Target sequence, an Fe-S oxidoreductase from Hyphomicrobiales (possibly a single domain of it): MSKETPCVAVCMIDPKTKLCFGCGRTLPEIARWHAMESAERLTLMALLPARMTEAGLRPIAGSPKRT

Starting sequence, a 94-residue minibinder: SDRREAERVLAEDPEVRRAFDGWMAANRNPGVSDDDFMRAQERFAMTTIRRHGANTFRAFARALVAEQYDDVEAFSPDIDRWVNYYADEVRAAQ

Structure prediction before any mutation:
């Protein structure tokens, strides 16, 4: 299990924004996540909170319960 | 509870279970196309709403969020928007 993923198990895609409302990734990003270099994953993870805020999705304060 | 309701529906309704399993398989398959993923999600949502109502689909969404996140209520606006989108699709298809 990668420590560099913002999602734990299930992607639930908001059909209006096309973003996972749990993590903020798009389907292409989710699909290629395992093939990304670590630096690319970390860079993308840093962008997700702003993306979710601009899309009107969940505030980031509700962090995943996983370690 | 939302988890118990979701589990009961999966046990009692093979149509919903097939659609759920299809959506979960798409979730686990990084090779699935965007269109196929969205079709699997839509199929599960619309099958569940059509057969059991929007509140049952909401229970599924809440149960899935609760397995992954500490505060399900923080997701209520997102979950409600998601449920309403598919509920509108079901109404439009009738």
């Amino acid at each position: 299990m990668s420590k560099e993923t913002p999602c734990v198990a299930v992607c639930m895609i908001d059909p209006k924004t096309k973003l996972c409302f749990g993590c903020g990734r798009t389907l292409p990003e989710i699909a290629r996540w395992h093939a990304m270099e670590s630096a690319e994953r970390l860079t993308l993870m840093a962008l997700l909170p702003a993306r979710m805020t601009e899309a009107g999705l969940r505030p980031i304060a509700g962090s995943p319960k996983r370690t | 509870s939302d988890r118990r309701e979701a589990e009961r529906v999966l046990a009692e309704d093979p149509e919903v279970r097939r659609a759920f399993d299809g959506w979960m398989a798409a979730n686990r398959n990084p090779g699935v196309s965007d269109d196929d993923f969205m079709r699997a999600q839509e199929r599960f949502a619309m099958t569940t709403i059509r057969r059991h109502g929007a509140n049952t689909f909401r229970a599924f969404a809440r149960a899935l969020v609760a397995e992954q996140y500490d505060d399900v209520e923080a997701f209520s606006p997102d979950i409600d928007r998601w449920v309403n989108y598919y509920a509108d699709e079901v109404r439009a298809a009738q």

The site consists mostly of target loops. In the starting design, binder helices 2 to 5 gather around the largely hydrophobic stretch from target Ala9 to Lys16, covering its side chains and hydrogen bonding to its backbone. Helix 3 also meets target Leu27 and Pro28, while helix 5 lies across target Phe21, Leu57 and Arg58.

All structures here, and every gain, loss or tie in binding, are computed rather than measured. Each trial makes one binder mutation in the reference, meaning the best design so far.

## Trial 1: P30V

The predicted affinity with P30V roughly equals that of the reference. Binder Pro30 sits in a loop and only grazes target Ala31, and valine brushes Ala31 and His34 just as lightly. Neither side chain appears to contribute much at this edge of the site, and Pro30 stays.

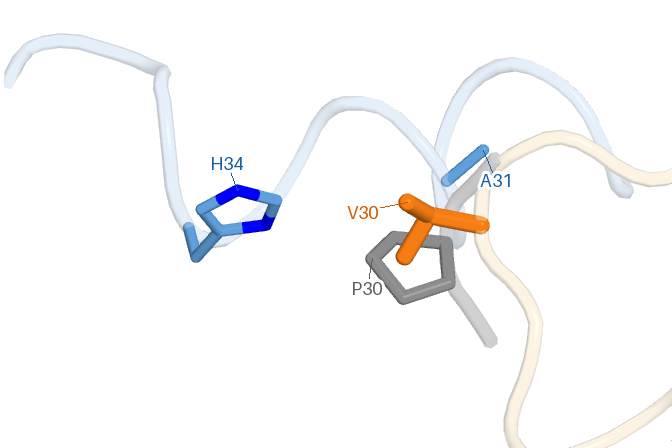
P30V, with the old side chain in gray, the new one in orange, and target Ala31 and His34 in blue. Each close-up shows one of several predicted models, with close polar atoms joined by dashes; the description keeps to bonds found in a majority of the models.

## Trial 2: Q68P

For Q68P, predicted binding is far lower. Gln68, in binder helix 4, rests against target Ala9 and Val10 and hydrogen bonds to the Val10 backbone. The proline variant cannot be placed reliably on the target. Proline has neither a polar side chain nor a backbone NH, so it may both remove contacts and distort the helix. Gln68 is kept.

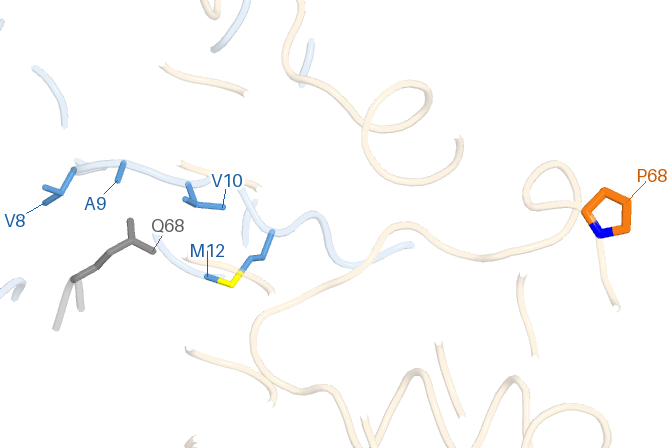
Q68P overlaid on the reference pose, with target Val8, Ala9, Val10 and Met12.

## Trial 3: F75H

The F75H form is predicted to perform on a par with the reference. Phe75, in binder helix 5, lies against target Phe21 and Arg58, whereas histidine only skims these and Gly22. The looser fit has no evident cost, which suggests that close packing here is dispensable. Phe75 remains.

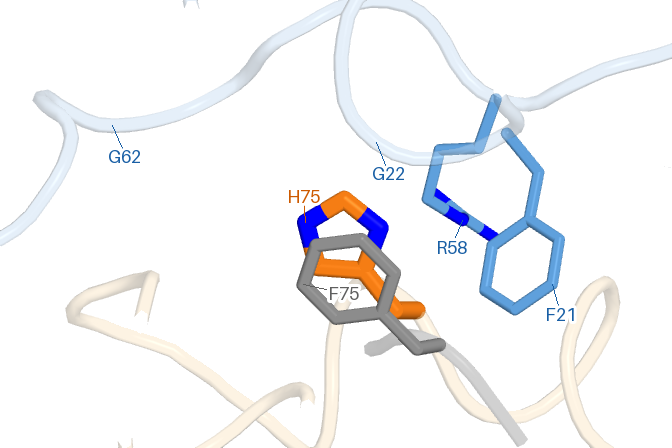
F75H beside target Phe21, Gly22, Arg58 and Gly62.

## Trial 4: N27H

N27H confers about the same computed affinity as the reference. Asn27, in binder helix 2, contacts target Val10 and hydrogen bonds to the Cys11 backbone. Histidine preserves both interactions and adds packing on Cys11, while binder Phe37 loses its own contact with that cysteine. The exchange looks even, and Asn27 stays.

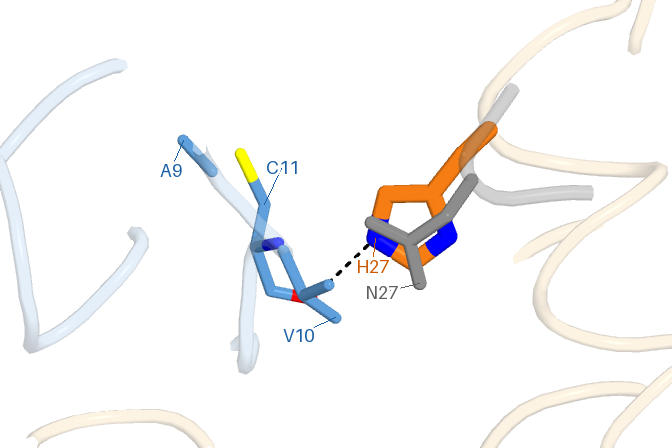
N27H with target Ala9, Val10 and Cys11.

## Trial 5: Y86V

For Y86V, modelled binding is lower. Tyr86, in binder helix 5, sits against target Pro15, a common pairing of an aromatic face with a proline ring. The variant has no dependable bound structure, so its contacts are unknown, but a short, branched valine would plausibly fall short of the proline. Tyr86 is retained.

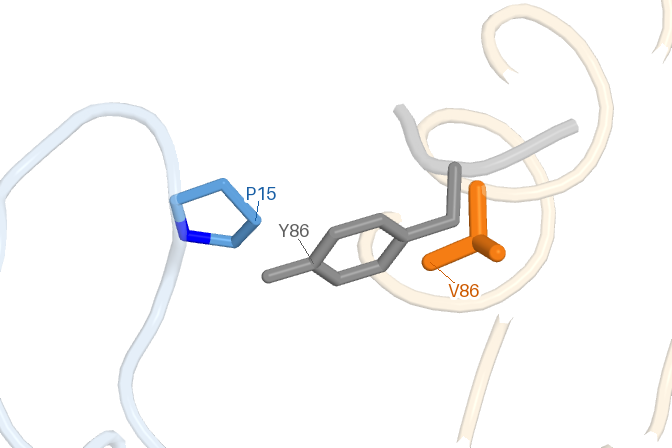
Y86V next to target Pro15.

## Trial 6: D78A

The D78A form is predicted to perform far worse than the reference. Asp78, in binder helix 5, fits against target Phe21 and Leu57 and hydrogen bonds to the Arg58 backbone. With alanine, the binder's placement is uncertain. A methyl group cannot make that bond, so the mutation probably removes a polar anchor. It is dropped.

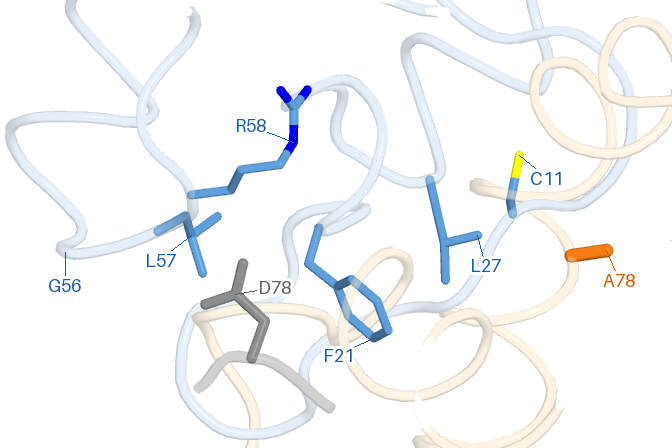
D78A overlaid on the reference pose, with target residues including Phe21, Gly56, Leu57 and Arg58.

## Trial 7: M24W

The predicted affinity with M24W trails that of the reference by a wide margin. Met24, in binder helix 2, presses on target Val10, and no trustworthy pose emerges for tryptophan. A large, rigid indole may not fit a space to which flexible methionine can adapt. Met24 stays.

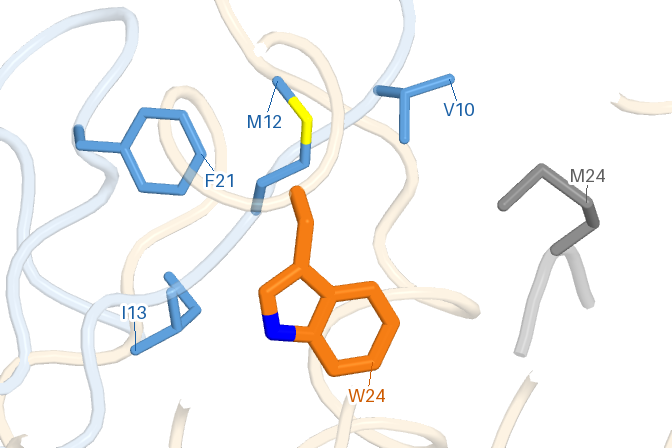
M24W overlaid on the reference pose, with target Val10, Met12, Ile13 and Phe21.

## Trial 8: A66G

For A66G, computed binding is essentially steady. Ala66, in binder helix 4, has no consistent contact with the target in this reference, and glycine makes only a glancing one with target Lys65. The methyl group seems to matter little, and Ala66 is kept.

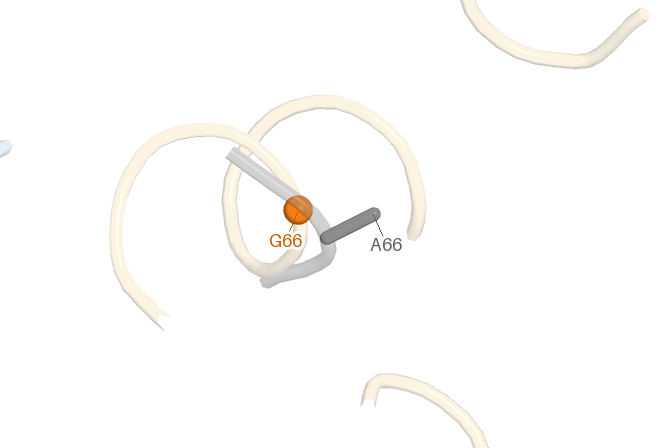
A66G, with no target residue near enough to be drawn.

## Trial 9: D78N

The D78N form is predicted to perform far better than the reference. In binder helix 5, asparagine keeps the aspartate's packing on target Phe21 and Leu57 and its hydrogen bond to the Arg58 backbone. It adds a bond to the Phe21 backbone and packing against Arg58. The likely reason is that an amide, though nearly the same size as a carboxylate, can donate a hydrogen bond as well as accept one, and is less costly to bury among hydrophobic groups.

Nearby, binder Arg81 gains contact with target Leu57 and a bond to the Ala55 backbone, and binder Phe75 reaches target Gly22. Binder Val65 loses target Met12. The D78N design becomes the reference.

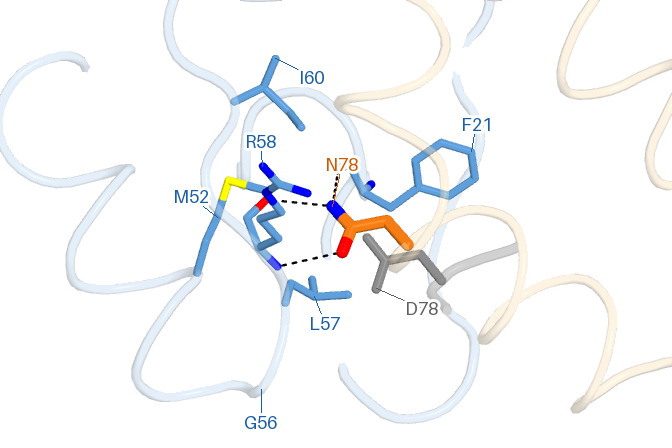
D78N among target Phe21, Met52, Gly56, Leu57, Arg58 and Ile60.

## Trial 10: R81H

The affinity expected of R81H falls below that of the new reference. Arg81, in binder helix 5, forms a salt bridge with target Asp14, hydrogen bonds to the Ala55 and Gly56 backbone, and leans on Leu57. Histidine manages only a hydrogen bond to Asp14. Being shorter and mostly uncharged, it appears unable to span the two target segments. Arg81 stays.

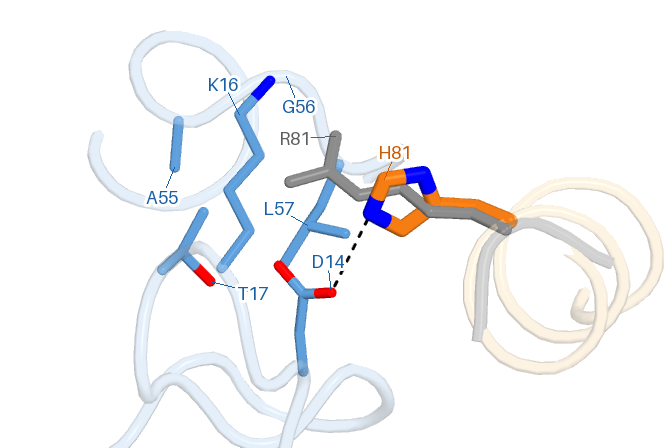
R81H with target Asp14, Ala55, Gly56, Leu57 and their neighbours.

## Trial 11: P77K

For P77K, predicted binding is much lower. Pro77, in binder helix 5, lies against target Arg58, and the lysine variant yields no convincing complex. A positive charge beside that arginine may be repelled, or the proline may help set the local backbone shape. This trial cannot separate the two, and Pro77 is retained.

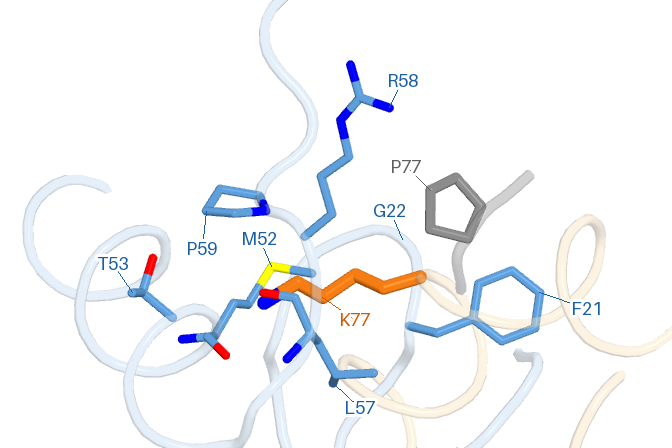
P77K overlaid on the reference pose, with target residues including Phe21, Leu57, Arg58 and Pro59.

## Trial 12: W82F

In the models, the W82F form binds about as well as the reference. Trp82, in binder helix 5, covers target Met12 and Phe21 and hydrogen bonds to the Ile13 backbone. Phenylalanine gives up the bond but packs against all of these residues. Among other shifts, binder Gln68 gains a bond to the target Val10 backbone, which may compensate. Aromatic bulk seems to be the main need here, and Trp82 remains.

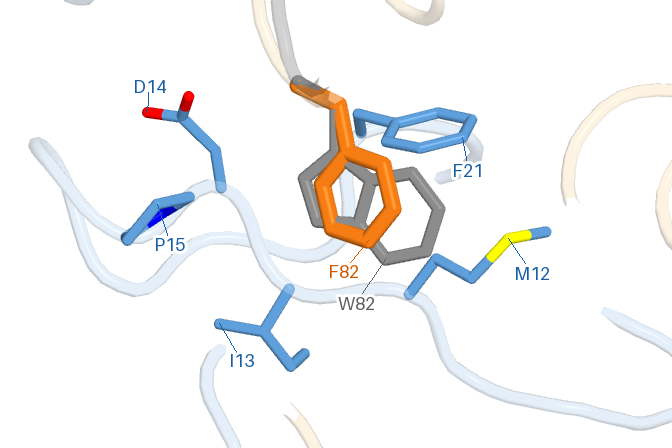
W82F with target Met12, Ile13, Asp14, Pro15 and Phe21.

## Trial 13: Y86M

The computed affinity with Y86M trails that of the reference. Where binder Tyr86 sits firmly on target Pro15, methionine hardly reaches it. Neighbouring binder Trp82 picks up Pro15 but loses its bond to the target Ile13 backbone. Together with Y86V, this suggests that hydrophobicity alone does not replace the tyrosine ring. Tyr86 stays.

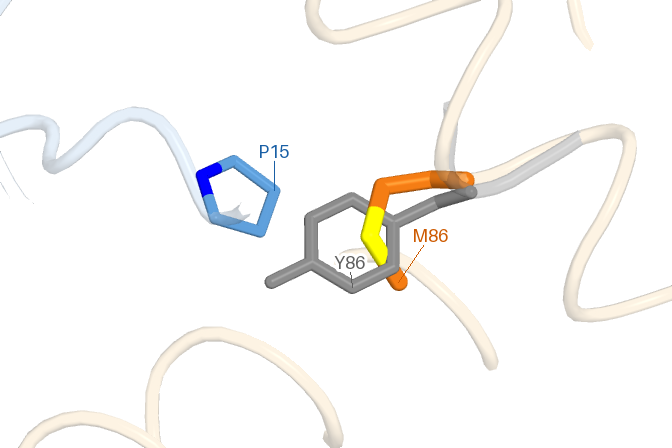
Y86M beside target Pro15.

## Trial 14: R81E

For R81E, modelled binding is weaker. Glutamate makes no lasting contact with the target, so binder Arg81's links to target Asp14, Ala55, Gly56 and Leu57 all disappear. It also carries the same charge as Asp14. As with histidine, the loss of arginine's reach and positive charge is the probable cause, and the mutation is dropped.

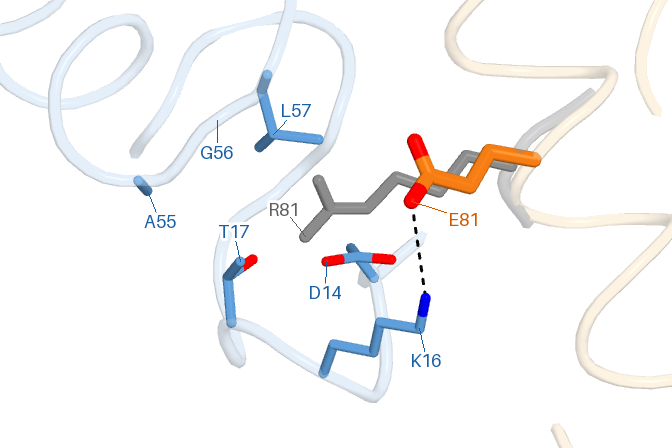
R81E with target Asp14, Lys16, Thr17, Ala55, Gly56 and Leu57.

## Trial 15: F75H with Asn78 present

The F75H form is again predicted to match the reference, more or less. Binder Phe75 now contacts target Phe21, Gly22 and Ile60, of which histidine keeps only Ile60. Some contacts with target Ser63 and Lys65 are lost, while binder Val65 gains target Met12 and Phe21. The position appears to tolerate histidine in both backgrounds, but Phe75 is kept.

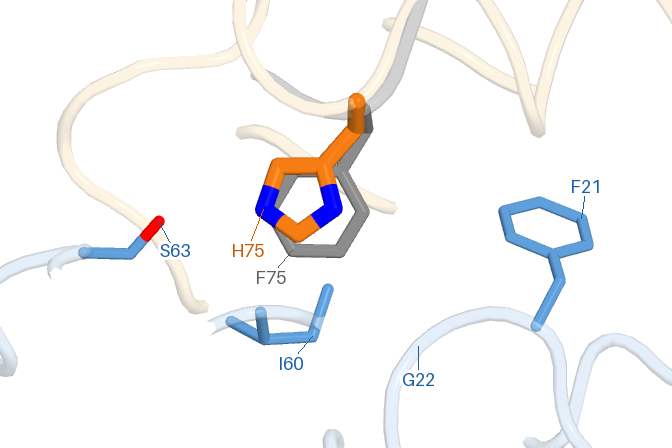
F75H near target Phe21, Gly22, Ile60 and Ser63.

## Trial 16: A66V

A66V confers a lower predicted affinity than the reference. The backbone of binder Ala66 now hydrogen bonds to target Lys65. With valine that bond is gone, as is the contact between binder Tyr69 and target Ser63. Since glycine is tolerated in the starting design, the trouble may be valine's branched bulk disturbing this end of helix 4. Ala66 stays.

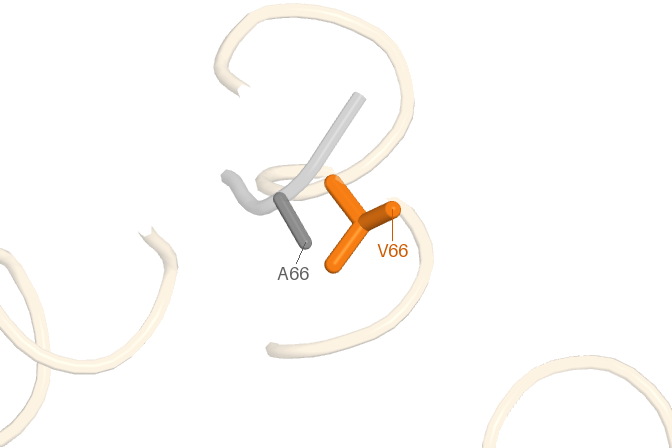
A66V, with no target residue within drawing distance.

## Trial 17: A74E

For A74E, predicted binding is higher. Ala74, in binder helix 5, only grazes target Arg58 and Ile60. Glutamate extends along target Ile60 and Ala61 and hydrogen bonds to the backbone of Ala61 and Gly62. Its length and carboxylate suit the exposed NH groups of a loop, which probably explains the gain. Binder Tyr69 also picks up target Gly62, and binder Asn27 packs against target Cys11. A74E joins D78N in the reference.

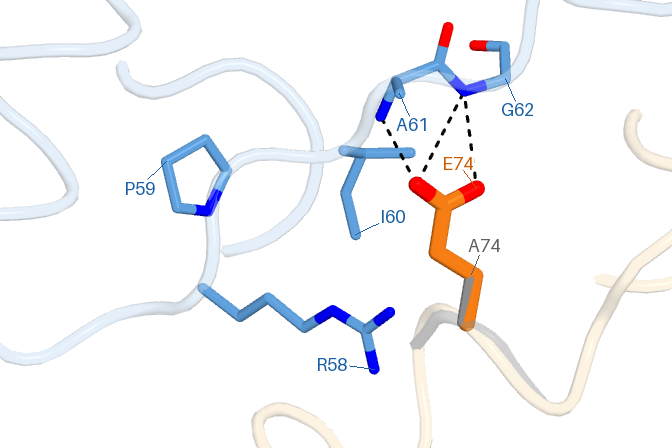
A74E alongside target Arg58, Pro59, Ile60, Ala61 and Gly62.

## Trial 18: N78F

The N78F form is expected to perform far worse than the reference. At binder position 78, phenylalanine touches target Phe21, Gly56, Leu57 and Arg58, but it cannot make asparagine's bonds to the Phe21 and Arg58 backbone. Contacts elsewhere shift in both directions. With small alanine and large phenylalanine both faring badly, this position seems to need a compact polar group. Asn78 is retained.

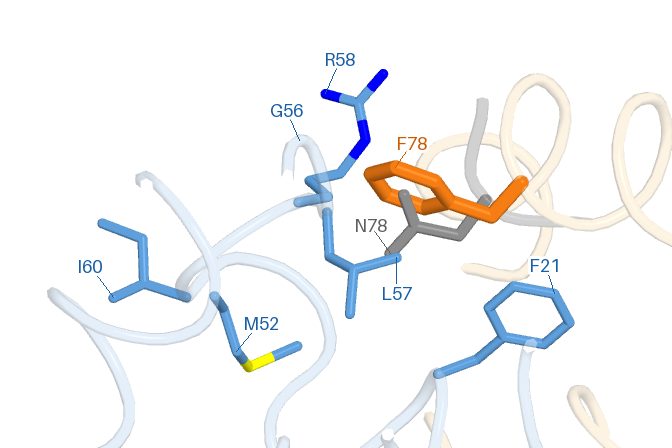
N78F among target Phe21, Met52, Gly56, Leu57, Arg58 and Ile60.

## Trial 19: D70E

The modelled affinity with D70E is about equal to that of the reference. Asp70, in a binder loop, rests against target Lys65, and glutamate does the same. Charge and contact are both conserved, so the extra length apparently adds nothing. Asp70 stays.

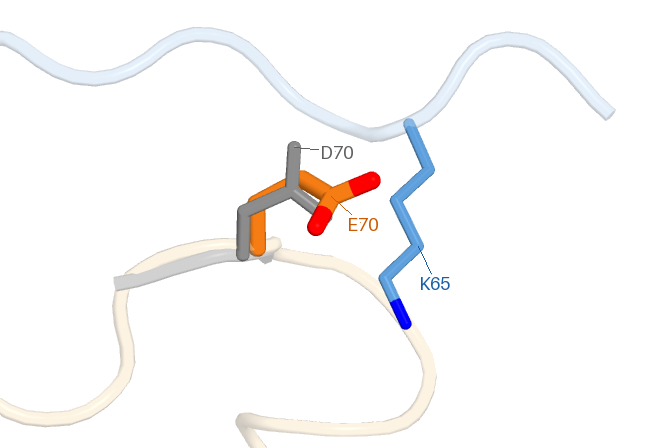
D70E next to target Lys65.

## The resulting design

The best design overall is D78N/A74E. It is predicted to bind far better than the starting design, and its interface is modelled with confidence.

Final sequence: SDRREAERVLAEDPEVRRAFDGWMAANRNPGVSDDDFMRAQERFAMTTIRRHGANTFRAFARALVAEQYDDVEEFSPNIDRWVNYYADEVRAAQ

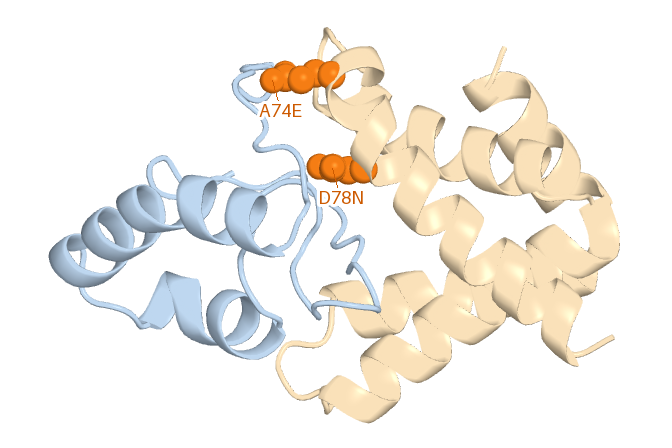
The whole final complex, with the target in pale blue, the binder in pale orange and the D78N/A74E side chains as orange spheres.

## What this target wants from a binder

The predictions favor polar side chains that pair with the backbone of the target's loops, surrounded by hydrophobic packing. Binder helix 5 supplies much of this. Position 78 does best with a compact amide that bonds to the backbone of target Phe21 and Arg58. Position 74 benefits from a glutamate that reaches target Ala61 and Gly62, and position 81 prefers an arginine linking target Asp14 to Ala55 and Gly56.

For packing, the models favor an aromatic ring at binder position 82, over target Met12 and Phe21, and tyrosine at 86, against target Pro15. They also favor keeping binder Met24 on target Val10, Pro77 by target Arg58, and Gln68 in helix 4. Binder positions 27, 30, 70 and 75 tolerate the replacements tried, without gain. Helix 3 contacts target Ile13 and Leu27, but its preferences are untested.

The predictions argue most strongly against nonpolar residues at binder position 78, proline at 68, tryptophan at 24 and lysine at 77. They also disfavor histidine or glutamate at 81, valine or methionine at 86, and valine at 66.